A phenylalanine on one helix of the CRISPR-associated endoribonuclease Cas2, from the Patescibacteria group, offers its ring to a binder amid a surface of small alanines and charged side chains. Here a 69-residue minibinder is mutated against that surface. The structures and the changes in binding are all predictions, not measurements.

Target sequence: MKRNEIGEKILSGLCDLFSTAEIIFSRDSLWKKMQRLGGAPDRRSFMRSFNSLQRSGFWRLSKKGSYQLTTKGIAKLERLGFSRSIKKQKWDGLWRIIIFDISEDKKAAREALRQKLKRFGFYHLQKSVFVLPYDCEKEIAALADFFEANDSIEYITAKTLGNKEREIKDFFNL

Starting binder: FDPNNPYARHLRRVRKEVMERGKKAGMTEKDASTLLYYILFNVQKEAVEKLRRKYTNPEAKELFSIFED

The phenylalanine is target F146, and the binder approaches it with helices 1 and 2. Each variant is built on and compared with the template, the best design so far.

## Variant N5M

Predicted affinity after N5M stands level with that of the template, which is kept. Binder N5, in the loop before helix 1, hydrogen-bonds to the backbone of target K138. Methionine cannot make that bond and finds no lasting partner, while binder Y7 gains contact with target C15. The bond appears dispensable.

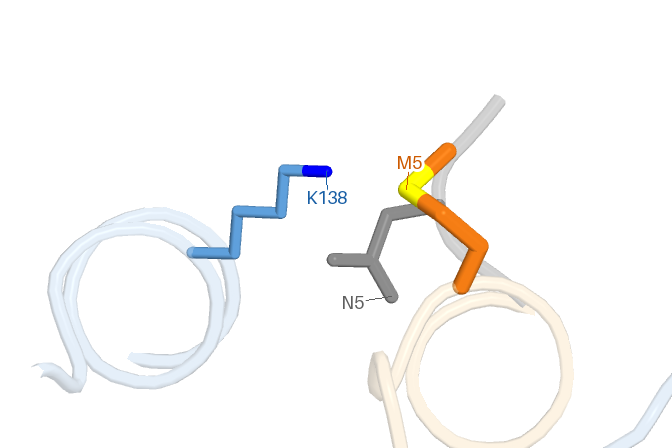
N5M near target K138, with the old side chain gray, the new one orange and target residues blue. Throughout, dashed lines are the polar contacts of just the one model drawn; some don't hold up in repeat predictions, and the text doesn't count them.

## Variant L11V

With L11V, predicted affinity decreases sharply, and the template stays. Binder L11, in helix 1, rests against target F146; with valine, no reliable complex emerges. Valine is shorter and less suited to a helix, so it may fail to reach the ring or to support the fold.

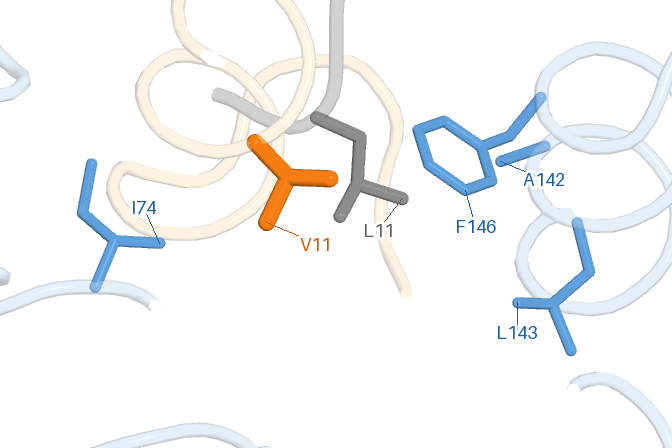
L11V with target I74, A142, L143 and F146.

## Variant A8L

A8L is expected to leave affinity intact and is not adopted. Alanine and leucine at this helix 1 position both touch target A142. The extra bulk seems to fit without finding anything new.

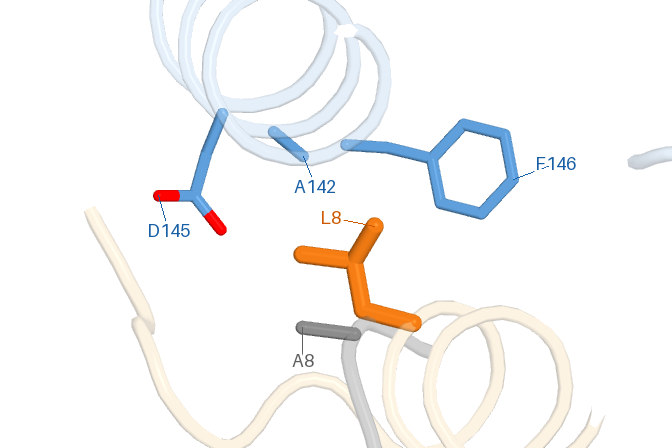
A8L with target A142, D145 and F146.

## Variant Y38L

Modeling suggests that upon Y38L the binder loses much of its affinity, so the tyrosine stays. Binder Y38, in helix 2, hydrogen-bonds to target R79 through its backbone. Leucine could do the same, yet the variant has no dependable placement on the target. The contacts do not explain the loss.

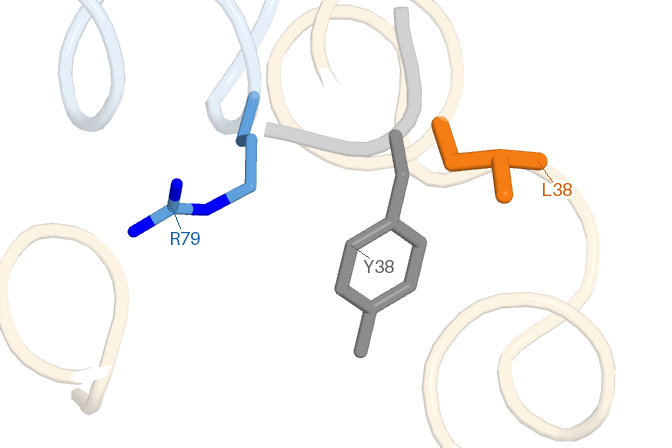
Y38L beside target R79.

## Variant H10Q and I66E

Predicted affinity after H10Q and I66E stands above that of the template, and both are carried forward. In helix 1, glutamine keeps the histidine's contact with target I74 and adds A21. In helix 4, isoleucine lay against target K72, whereas E66 hydrogen-bonds to it through the backbone. Binder L11 also reaches target E78, and binder R13 loses its bond to the backbone of target L69. An acid plausibly suits the neighborhood of a lysine, but neither mutation can be credited alone.

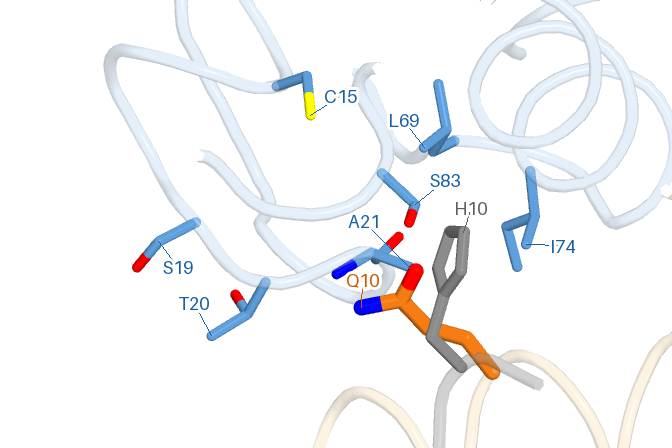
H10Q with target residues including S19, T20, A21 and I74.

## Variant L36F and E68D

Following L36F and E68D, predicted affinity decreases steeply, and both are discarded. Binder L36, in helix 2, touches target F146, while E68, in the terminal loop, only grazes target R79. The variant yields no trustworthy pose. Crowding of F146 by a second ring is a plausible cause, though the mutations are not tested apart.

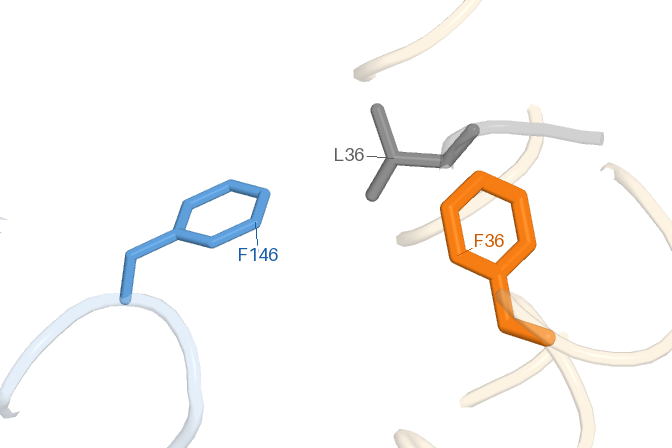
L36F at target F146, with the variant superimposed on the template's pose.

## Variant T34I

T34I is expected to raise affinity and joins the template. The threonine in helix 2 has no persistent target contact, and isoleucine just brushes target A108. Elsewhere, binder Y7 gains target R84 and F120, binder R13 recovers its bond to L69, and binder F41 loses target L143. The benefit may be indirect, since isoleucine favors a helix more than threonine does.

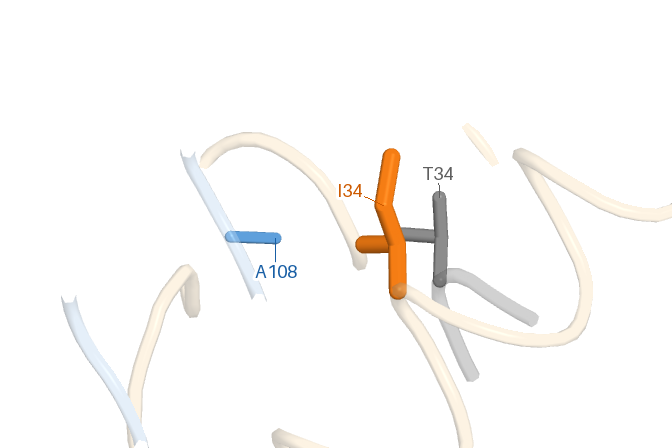
T34I near target A108.

## Variant R15Y

Modeling suggests that R15Y costs the binder much of its affinity, and the template is unchanged. Binder R15, in helix 1, both leans on target F146 and hydrogen-bonds to its backbone. With tyrosine, no convincing complex forms. A rigid ring probably cannot imitate a flexible chain tipped with hydrogen-bond donors.

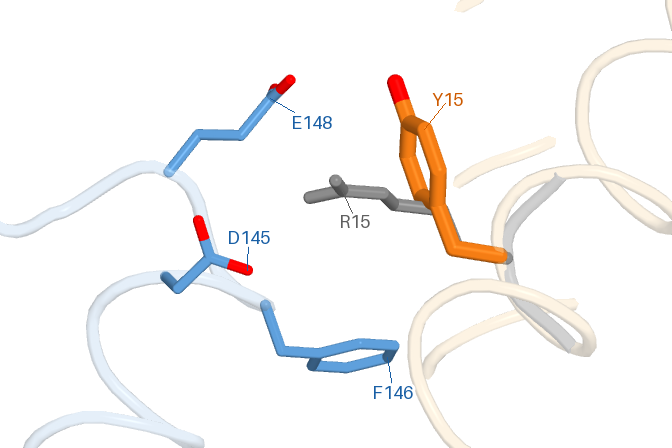
R15Y with target D145, F146 and E148, the variant overlaid on the template's pose.

## Variant R13F and E17N

Predicted affinity after R13F and E17N stands below that of the template, so neither helix 1 mutation is kept. Binder R13 touches target I74 and bonds to the L69 backbone, though it lies near the like charge of target R60. Phenylalanine removes that charge and touches target I23 and I74, but gives up the bond. N17 keeps the glutamate's contact and hydrogen bond with target T71. The lost L69 bond may contribute, but binder L40 and F41 also lose contacts, and the cause is not isolated.

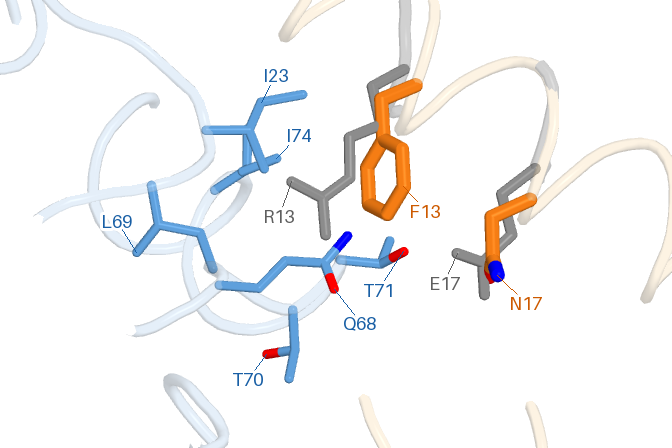
R13F and E17N with target residues including I23, L69, T71 and I74.

## Variant L40A

With L40A, predicted affinity decreases greatly, and leucine is retained. Binder L40, in helix 2, lies against target A75, E78 and F146, whereas alanine holds none of them. The binder shifts, and its N5 and Y7 lose hydrogen bonds to target K138 and E78. The leucine apparently fills a space that sets the position of the whole binder.

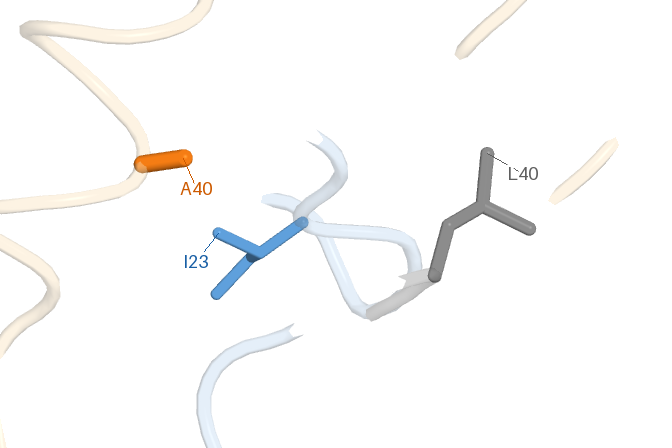
L40A with target I23, the old binder superimposed on the new pose.

## Variant N5V and L11W

N5V and L11W together are expected to lower affinity greatly, and both are dropped. Valine loses the bond to target K138 and scarcely meets it. Tryptophan extends the leucine's contact with target F146 to E78, A142 and L143. Despite some new contacts farther along the binder, its Y7 loses target R84, F120 and the bond to E78. Since N5M was tolerated, the likelier cause is tryptophan crowding Y7, although this pair cannot prove it.

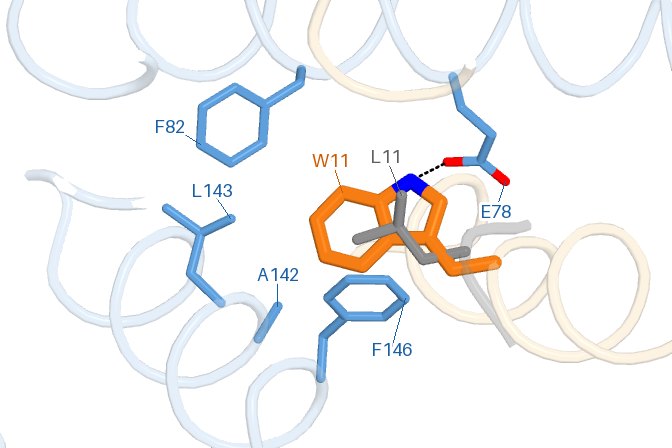
L11W with target E78, F82, A142, L143 and F146.

## Variant Y7Q

Modeling suggests that upon Y7Q the binder loses affinity, so the template stays. Binder Y7, in helix 1, hydrogen-bonds to target E78 and lies among E78, R84, F120, A142 and L143. Glutamine keeps the bond and the A142 contact but loses the rest, and binder R13 lets go of target L69 and I74. The ring's broad surface seems to supply what a hydrogen bond alone cannot.

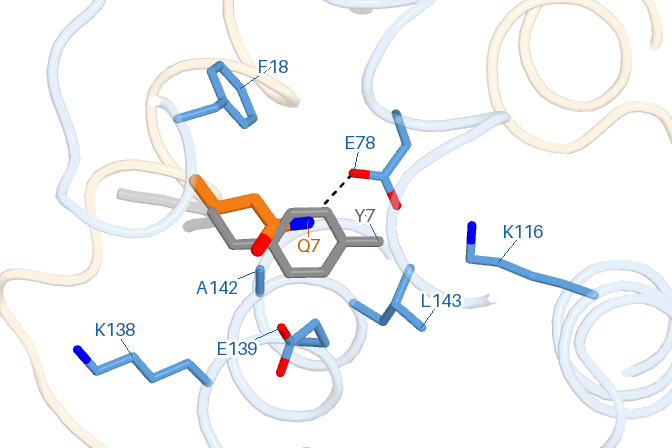
Y7Q with target residues including E78, K116, A142 and L143.

## Variant N5D

Predicted affinity after N5D stands above that of the template, and the mutation is adopted. Aspartate trades the bond to the target K138 backbone for a salt bridge with target R84. Binder F1 and Q10 also gain contact with target A141 and I74, respectively. Aspartate is nearly the same shape as asparagine, so its charge probably accounts for the gain, which neutral methionine could not offer.

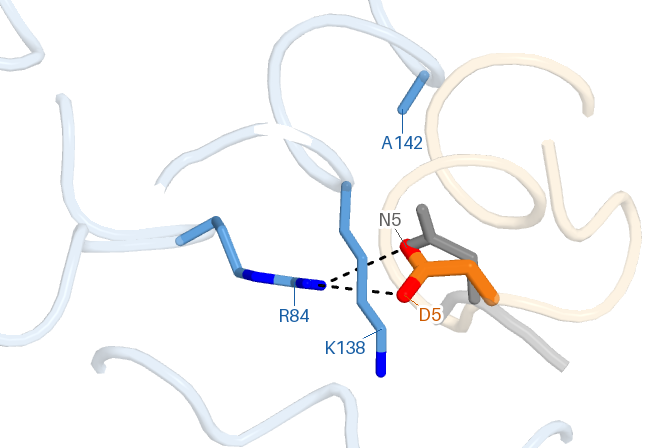
N5D with target R84, K138 and A142.

## Variant Y7N and F41K

Following Y7N and F41K, predicted affinity decreases sharply, and neither is kept. Binder Y7 now bonds to target K116 as well as E78, while F41, in helix 2, sits among target E78, A112, K116, F146 and F147. Without the two rings, no credible pose is found. Asparagine likely leaves a gap, as glutamine seemed to, and lysine would put charge beside K116 and the phenylalanines. Their separate shares are unknown.

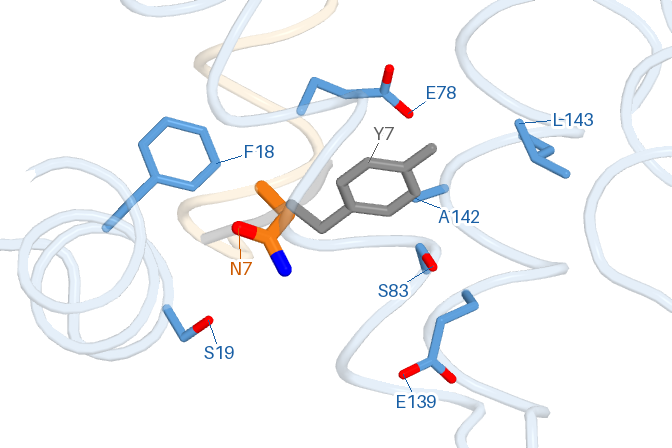
Y7N with target residues including E78, S83, A142 and L143.

## Variant I39A

I39A is expected to leave affinity intact, and the template is kept. Either residue at this helix 2 position hydrogen-bonds to target R79 through its backbone, and with alanine, binder Y38 makes further contact with R79. The isoleucine side chain appears to matter little.

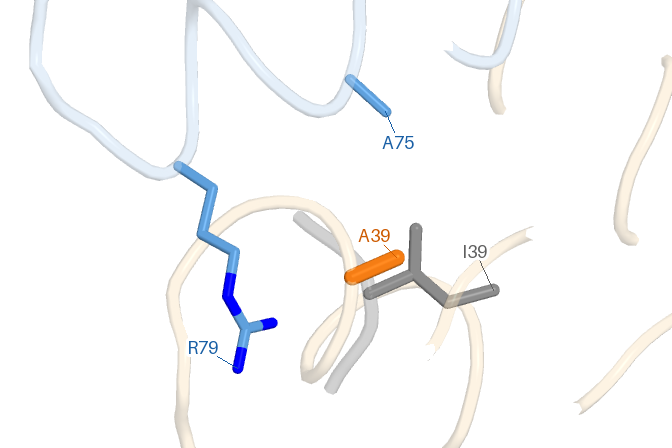
I39A with target A75 and R79.

## What the target favors

The best design carries N5D, H10Q, T34I and I66E. It is predicted to bind far better than the starting binder, with a confidently modeled interface.

Final binder: FDPNDPYARQLRRVRKEVMERGKKAGMTEKDASILLYYILFNVQKEAVEKLRRKYTNPEAKELFSEFED

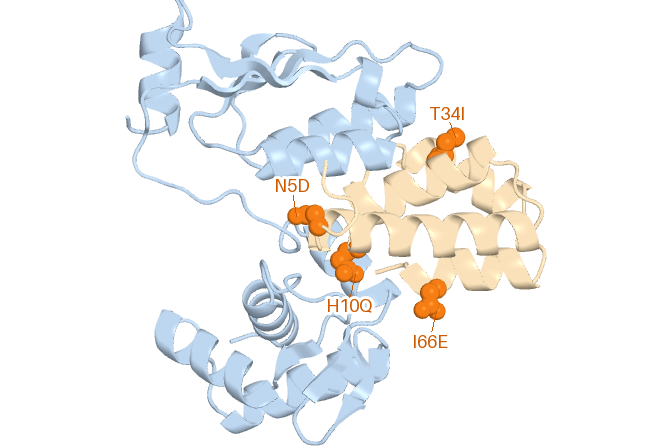
The final complex, with the target pale blue, the binder pale orange and side chains that differ from the start as orange spheres.

The predictions favor a closely fitted hydrophobic cluster around target F146. Binder positions 11 and 40 want leucine, and position 15 an arginine that reaches the F146 backbone. L36, Y37 and F41 complete the cluster, though none is tested alone. Position 7 favors tyrosine, which combines a broad ring with bonds to target E78 and K116, and position 38 favors tyrosine for reasons that remain unclear.

Around this core, the predictions favor aspartate at 5 facing target R84, isoleucine at 34, and Q10 and E66 as a pair. Position 8 tolerates leucine and position 39 alanine. They argue against shrinking the core leucines or replacing Y7 with a small polar residue. New aromatic rings next to F146 are also best avoided, as every variant that introduces one is predicted to bind far worse.